Designing a minibinder for a Porphyromonas polyketide cyclase/dehydrase

The target was a polyketide cyclase/dehydrase from Porphyromonas.

Target sequence: MTIQSQPVASTYSCEAIYCKISDLTNLEEVQQLLEEKQVTVSSLSSDRCEVQAQVMKFPANLALVVSERIPTEEVRYQIEHDMMPANVSIRLTPQEAGGSTLVISLDAKLNPFVAGMVQPHLEEAVQYIANMLGQMRYDA

Starting binder sequence: SSSISFQFILAAMIKVFLKLIAVAHAAEKIEKKLKKIEKELEEEDEEDEEELEEEKKELEELIEEFFESLAAFYEEVEELAEEFKN

Folding the sequences together gives this model.
């Protein structure tokens, strides 16, 4: 199952965006907020984040891994999970006016029945996230 | 500044994806139940009304669980959108 967002504009440069999205240690500043929502970060580095949570009525474990860095152009991630492993890409293109365009791509490995029930909801969520990444700040 | 920073979006993305896992899990339960019903119909031509009615009720409960999981997923997405606007 493959999903791609519409292109979204940002006023920030590809380099500024790349530097933020390629470093998972940024999560450290909000780790306490995650713990308040019963999401535990058990391992965190620039390349990898391991998470445990209680979701609805069952425990969930996943890892988010930076699988490839193409400086200023693209960051690729792998989500490791038993049921829903996925690959994510955020691709950055410079705009003539000095900002950037970003596109999120997601390839989730789900059986056809589950994928059919999930895909429209995931498409909507991916576009929401893309819109937010375009509107947010990449200072410092 | 009051703008949302990437670390808050990253945390929210993790929460949204965790809720999506719950939706996928609920969908998988529905699939397994449907396959079980199909297999039972193929193995024997004998099916009583009580067993069929029980299977229908169990399937209905799994469908309700799927929609509950989906509602929780959309609540998480909307919470993120509201935080972004503020």
């Amino acid at each position: 199952m493959t999903i791609q967002s519409q292109p979204v504009a940002s006023t920030y440069s590809c380099e500024a965006i790349y530097c933020k999205i390629s470093d998972l240690t940024n999560l450290e500043e909000v780790q306490q907020l995650l713990e308040e929502k019963q999401v535990t970060v058990s391992s965190l580095s620039s390349d990898r984040c391991e998470v445990q949570a209680q979701v609805m009525k069952f425990p969930a474990n996943l890892a988010l891994v930076v699988s490839e860095r193409i400086p200023t152009e693209e960051v690729r991630y792998q989500i490791e999970h038993d049921m829903m492993p996925a690959n994510v890409s955020i691709r950055l293109t410079p705009q003539e006016a000095g900002g950037s365009t970003l596109v999120i791509s997601l390839d989730a490995k789900l059986n056809p029945f589950v994928a059919g029930m999930v895909q429209p909801h995931l498409e909507e969520a991916v576009q929401y996230i893309a819109n937010m990444l375009g509107q947010m700040r990449y200072d410092a | 500044s009051s703008s949302i920073s990437f670390q808050f979006i990253l945390a929210a993305m993790i929460k949204v994806f965790l809720k999506l896992i719950a939706v996928a899990h609920a969908a998988e339960k529905i699939e397994k139940k449907l396959k079980k019903i199909e297999k039972e119909l193929e193995e024997e031509d004998e099916e009583d009304e009580e067993e069929l009615e029980e299977e229908k009720k169990e399937l209905e409960e799994l469908i309700e669980e799927f929609f509950e999981s989906l509602a929780a997923f959309y609540e998480e997405v909307e919470e993120l959108a509201e935080e972004f606007k503020n």

All structures and outcomes described here were computed, and no binding was measured.

In round 1, the edit Phe66Gly, in the binder's second helix, was predicted to impair binding severely. Phe66 had rested against target Met117, and the glycine variant could not be placed with confidence. Glycine removes the side chain and favors helix unwinding, so both packing and fold may have suffered. The starting design remained the template.

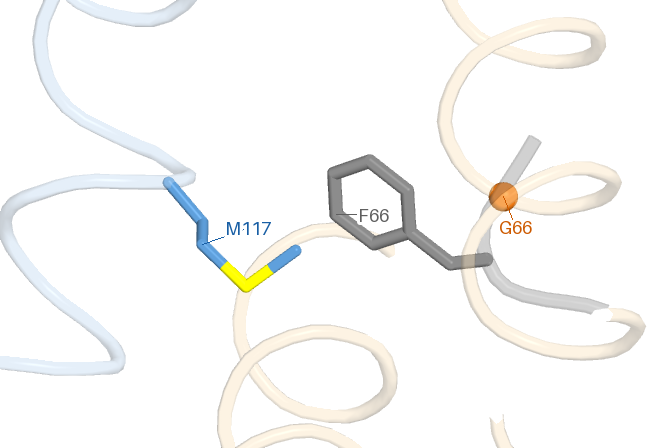
Phe66Gly near target Met117, with the variant overlaid on the earlier pose; close-ups show old side chains in gray, new ones in orange and target residues in blue. Dashes in these pictures mark polar contacts in a single prediction; the description keeps to bonds found in a majority of the models.

Round 2 combined Phe66Leu and Leu70Asn, and the variant was expected to be a weaker binder. The pose shifted: Leu66 met target Met56 instead of Met117, while Asn70 lost the leucine's contact with target His121. A smaller group beside a polar one probably covered this largely nonpolar surface less well. Neither edit was kept.

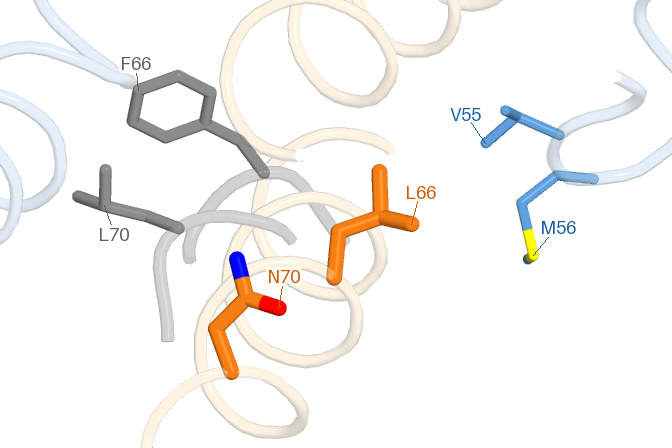
Phe66Leu and Leu70Asn with target Val55 and Met56, the old binder overlaid on the new pose.

Glu31Phe, in the first helix, was predicted to be neutral in round 3. The ring preserved contact with target Phe113 but could not make the glutamate's hydrogen bond to target Asn111. That bond was apparently dispensable, or offset by aromatic packing. The template was unchanged.

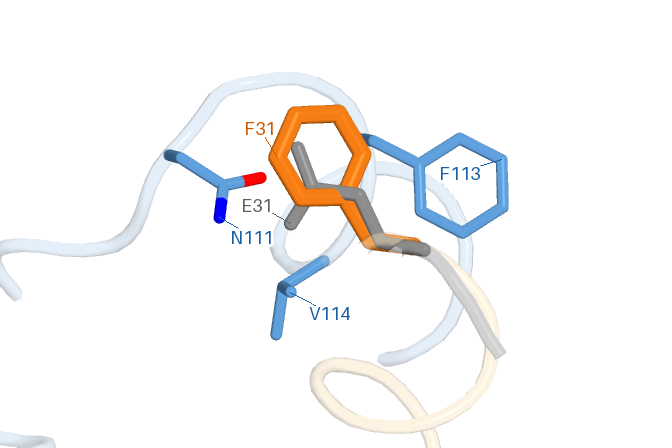
Glu31Phe with target Asn111, Phe113 and Val114.

Round 4 tested Glu79Asp in the second helix, with essentially no predicted effect on binding. Aspartate, shorter by a methylene, lost the salt bridge to target Lys37. The ion pair seemed to contribute little, as is common where water competes for the charges. Glu79 was retained.

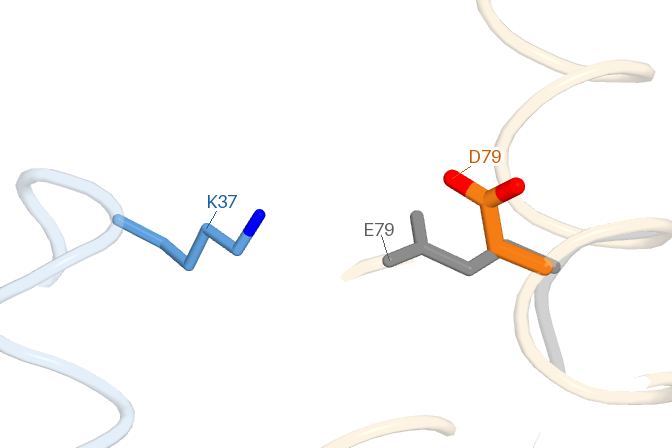
Glu79Asp with target Lys37.

In round 5, Ser1Asp and Leu18Lys together were predicted to be strongly deleterious. Position 1 made no lasting target contact in either form. Leu18, in the first helix, had occupied a hydrophobic patch formed by target Val39, Ala53, Val55 and Leu62; lysine held only Ala53, hydrogen bonding to its backbone. The likely cost was placing a charge among nonpolar groups, and the pair was discarded.

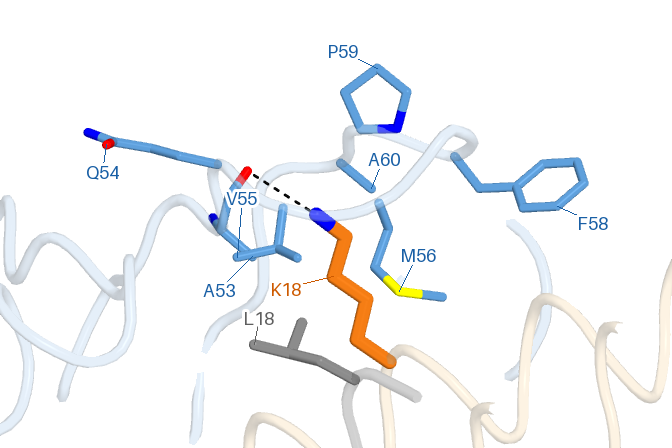
Leu18Lys with target Ala53, Val55, Phe58 and neighboring residues.

Round 6 introduced Leu70Met and Tyr74Phe into the second helix and was predicted to leave binding about the same. Met70 lay against target Met117 and Val118 instead of His121. Phe74 still touched His121 but, lacking the hydroxyl, lost the hydrogen bonds to target His121 and Glu124. Those bonds may have mattered little, or the methionine may have compensated. The template stood.

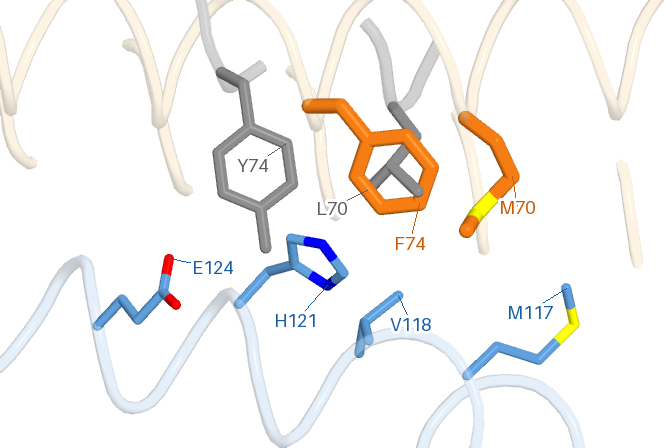
Leu70Met and Tyr74Phe with target Met117, Val118, His121 and Glu124.

The round 7 edits, Ser1Asp, Phe6Leu, Phe8Leu and Glu31Asp, were predicted to destabilize the complex. Early in the first helix, Phe6 had spanned target Lys20, Ile21, Asn26, Leu133 and Met136, whereas leucine reached only Met136. Leu8 left target Val30 and merely grazed Leu33. Asp31 lost the hydrogen bond to target Asn111, and Asp1 made no steady contact. Since that bond had been lost harmlessly in round 3, the missing rings were the likelier cause. None was adopted.

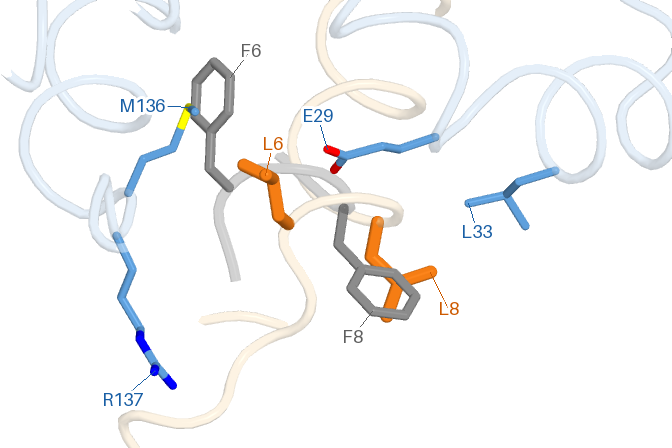
Phe6Leu and Phe8Leu with target Glu29, Leu33, Met136 and Arg137, the old binder overlaid on the new pose.

Round 8 made Phe6Ile, Leu18Met, Glu31Lys and Phe73Met, giving what was expected to be a much weaker binder. Ile6 lost target Ile21, Asn26 and Leu133 while reaching Tyr138. Met18 spread along the target strands around Ala53 but left Val39. Lys31 touched target Asn111 without hydrogen bonding, and Met73, in the second helix, kept target His121 but lost Ala125. Poorer packing at position 6 was again plausible, although no edit was isolated. The set was dropped.

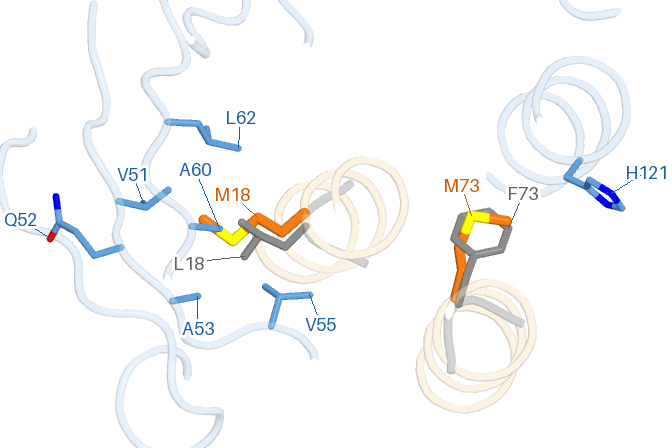
Leu18Met and Phe73Met with target Val51, Ala53, Val55, Leu62 and His121.

Ala24Leu, in the first helix, was predicted to be neutral in round 9. Alanine had touched target Met83, while leucine extended to Met84, Leu110 and Val118. Binder Leu20 lost its own contact with Val118, suggesting that packing was redistributed with little net gain. The edit was not carried forward.

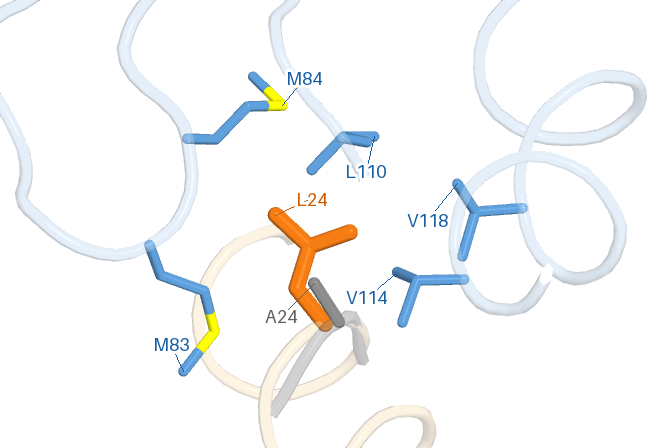
Ala24Leu with target Met83, Met84, Leu110, Val114 and Val118.

In round 10, Ala81Arg, late in the second helix, was predicted to improve binding. Both residues contacted target Tyr128, but arginine can lay a long chain and a flat, charged group across an aromatic ring, which may explain the gain. Contacts also changed elsewhere: binder Ile4, Ile9 and Phe17 gained target Met132, Leu133 and Leu106, respectively, while Phe17 lost Leu62. This variant became the template.

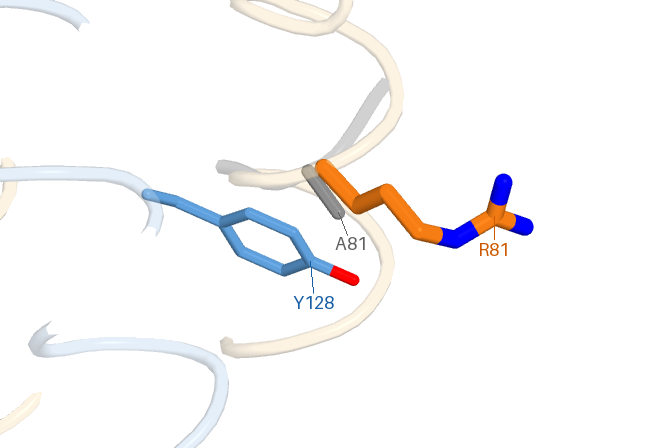
Ala81Arg with target Tyr128, the old binder overlaid on the new pose.

Round 11 paired Ala12Ile with Phe73His, and little change in binding was predicted. Ile12 gave the first helix a new contact with target Met132. The more polar His73 only brushed target His121, where phenylalanine had engaged Val118, His121 and Leu122 in the new template. Gain and loss may have cancelled, and neither edit was retained.

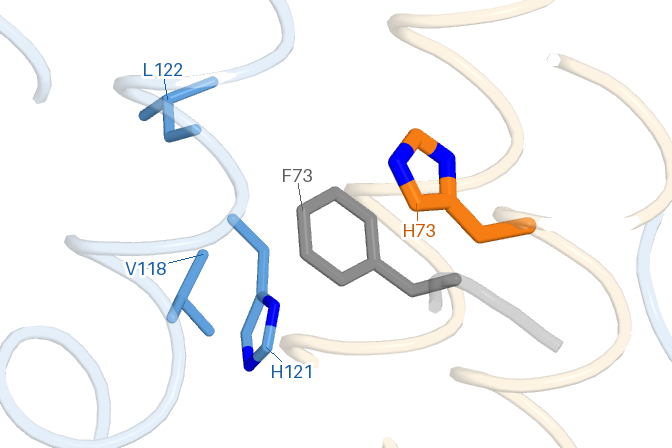
Phe73His with target Val118, His121 and Leu122.

Ala22Gly and Ala24Gln, both in the first helix, were predicted to be beneficial in round 12. Gly22 loosened the contact with target Val55 and Phe58. Gln24, replacing an alanine that by then scarcely reached the target, hydrogen bonded to the backbone of target Met83 and Asn111 and lay against Leu110. An amide able to satisfy exposed loop backbone offered the likelier explanation, though it was not tested alone. Both edits entered the template.

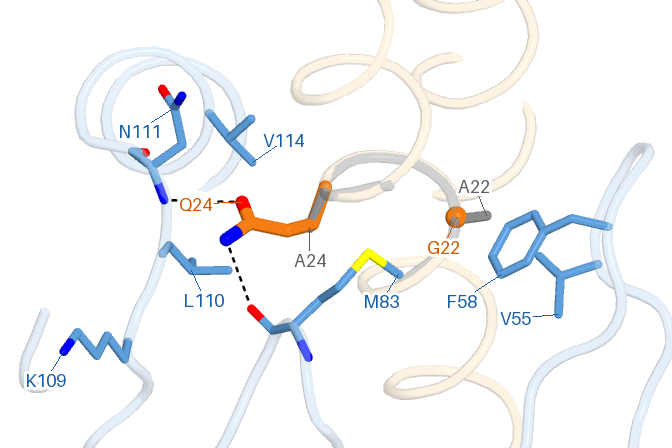
Ala22Gly and Ala24Gln with target Val55, Phe58, Met83, Leu110 and Asn111.

In round 13, Ser5Tyr, Phe6Met, Leu80Tyr and Phe84Trp were predicted to destabilize the complex markedly. Tyr5 found no stable partner, and Met6 lost target Ile21 and Leu133. In the second helix, Leu80 had nestled among target Ala125, Tyr128, Ile129 and Met132, but tyrosine made only marginal contact with Tyr128. Trp84 kept the phenylalanine's partners and added Tyr128. Poorer hydrophobic fit at positions 6 and 80 probably outweighed that addition, and the template was left as it was.

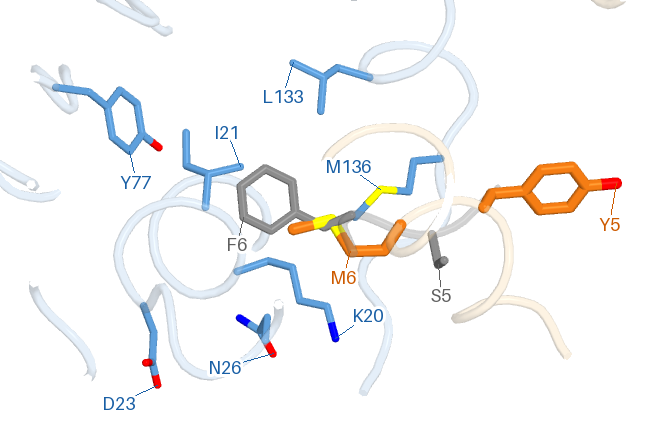
Ser5Tyr and Phe6Met with target Lys20, Ile21, Asn26, Leu133 and Met136.

Round 14 tested Leu34Gln with Phe84Ala, and the variant was expected to bind about as well as the template. Neither residue at binder position 34 held a target contact. Ala84 kept target Met132 but lost Asn131 and Gln135, suggesting that a ring at the end of the second helix was not essential. The edits were set aside.

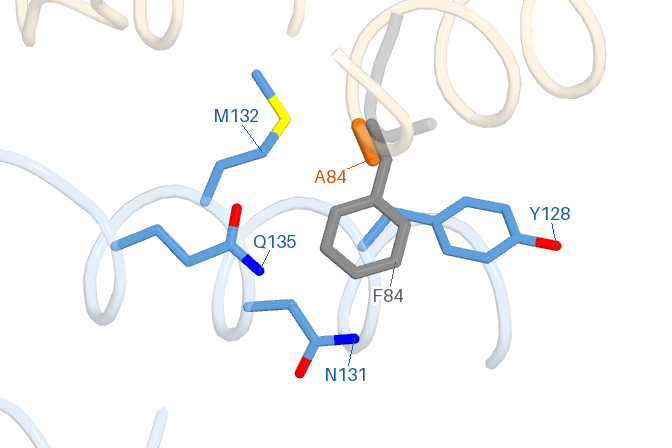
Phe84Ala with target Tyr128, Asn131, Met132 and Gln135.

Phe17Leu, in the middle of the first helix, was predicted to be neutral in round 15. Phenylalanine had contacted target Ile79, Met84, Val88 and Leu106, of which leucine kept only Ile79. The contacts did not explain why this loss was tolerated. Phe17 stayed in the template.

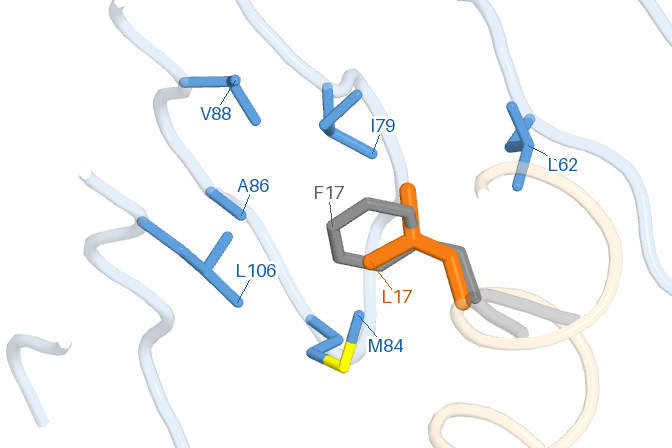
Phe17Leu with target Ile79, Met84, Val88 and Leu106.

Round 16 brought together Ser3His, Gln7Asp, Glu28Ile and Ala72Leu, and the result was expected to be a stronger binder. Gln7, at the start of the first helix, had hydrogen bonded to target Glu29; Asp7 bonded to the backbone of target Glu28, Glu29 and Val30. Aspartate is well suited to capping the free amide groups where a helix begins, and it may have done so for the target here. Leu72 firmed up a marginal contact with target Met56, Ile28 presented a nonpolar side chain to its existing partner, target Met83, and His3 stayed clear of the target. Their separate contributions were unresolved, and all were carried forward.

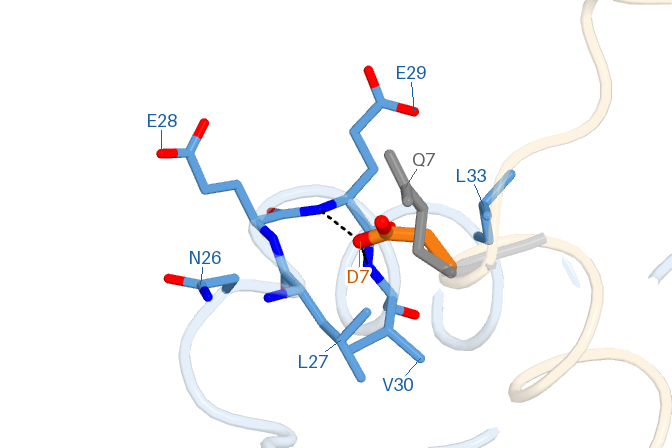
Gln7Asp with target Leu27, Glu28, Glu29 and Val30.

In round 17, Ile4Phe, Ser5Val, Gln24Phe and Phe73Tyr were predicted to impair binding substantially. In the N-terminal loop, Phe4 lost the isoleucine's contacts with target Met132 and Met136, and Val5 made none. Phe24 exchanged the glutamine's backbone hydrogen bonds for packing against target Met84, Leu110 and Val118, the partners that had brought leucine no benefit. Tyr73 bonded to the backbone of target His121 and Ala125 but left Val118 and Leu122. Any of these losses could have contributed, and the variant was not kept.

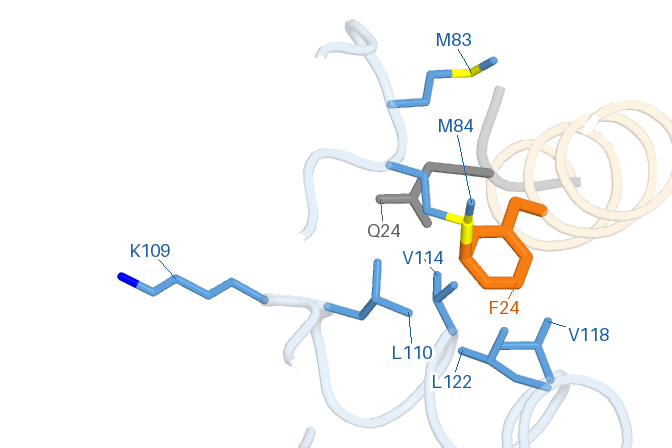
Gln24Phe with target Met83, Met84, Lys109, Leu110 and Val118.

The best design overall was the round 16 template, carrying Ser3His, Gln7Asp, Ala22Gly, Ala24Gln, Glu28Ile, Ala72Leu and Ala81Arg. It was expected to be a much stronger binder than the starting design, and its interface was predicted with confidence.

Final binder sequence: SSHISFDFILAAMIKVFLKLIGVQHAAIKIEKKLKKIEKELEEEDEEDEEELEEEKKELEELIEEFFESLALFYEEVEELREEFKN

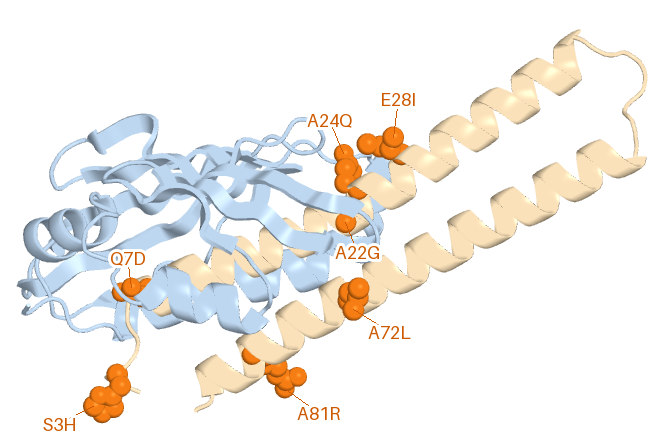
The final complex, with the target in pale blue, the binder in pale orange and side chains that differ from the start as orange spheres.

Overall, the predictions favored a broad hydrophobic face with a few well-placed polar groups. On the binder's first helix, they favored an aromatic ring at position 6, against target Ile21, Leu133 and Met136, and leucine at 18, against target Val39, Ala53 and Leu62. On the second helix, they favored Phe66 over target Met117 and Leu80 beside target Ile129 and Met132. The useful polar residues appeared to be Asp7 and Gln24, both bonding to target backbone, and Arg81 against target Tyr128, although only Arg81 was tested alone. Neither the side-chain hydrogen bond from binder Glu31 nor the salt bridge from Glu79 seemed necessary, and positions 17 and 84 tolerated smaller nonpolar residues. The clearest edit to avoid was glycine at 66. Charge at 18, nonaromatic residues at 6, tyrosine at 80 and phenylalanine at 24 were also disfavored, though each was seen only alongside other edits.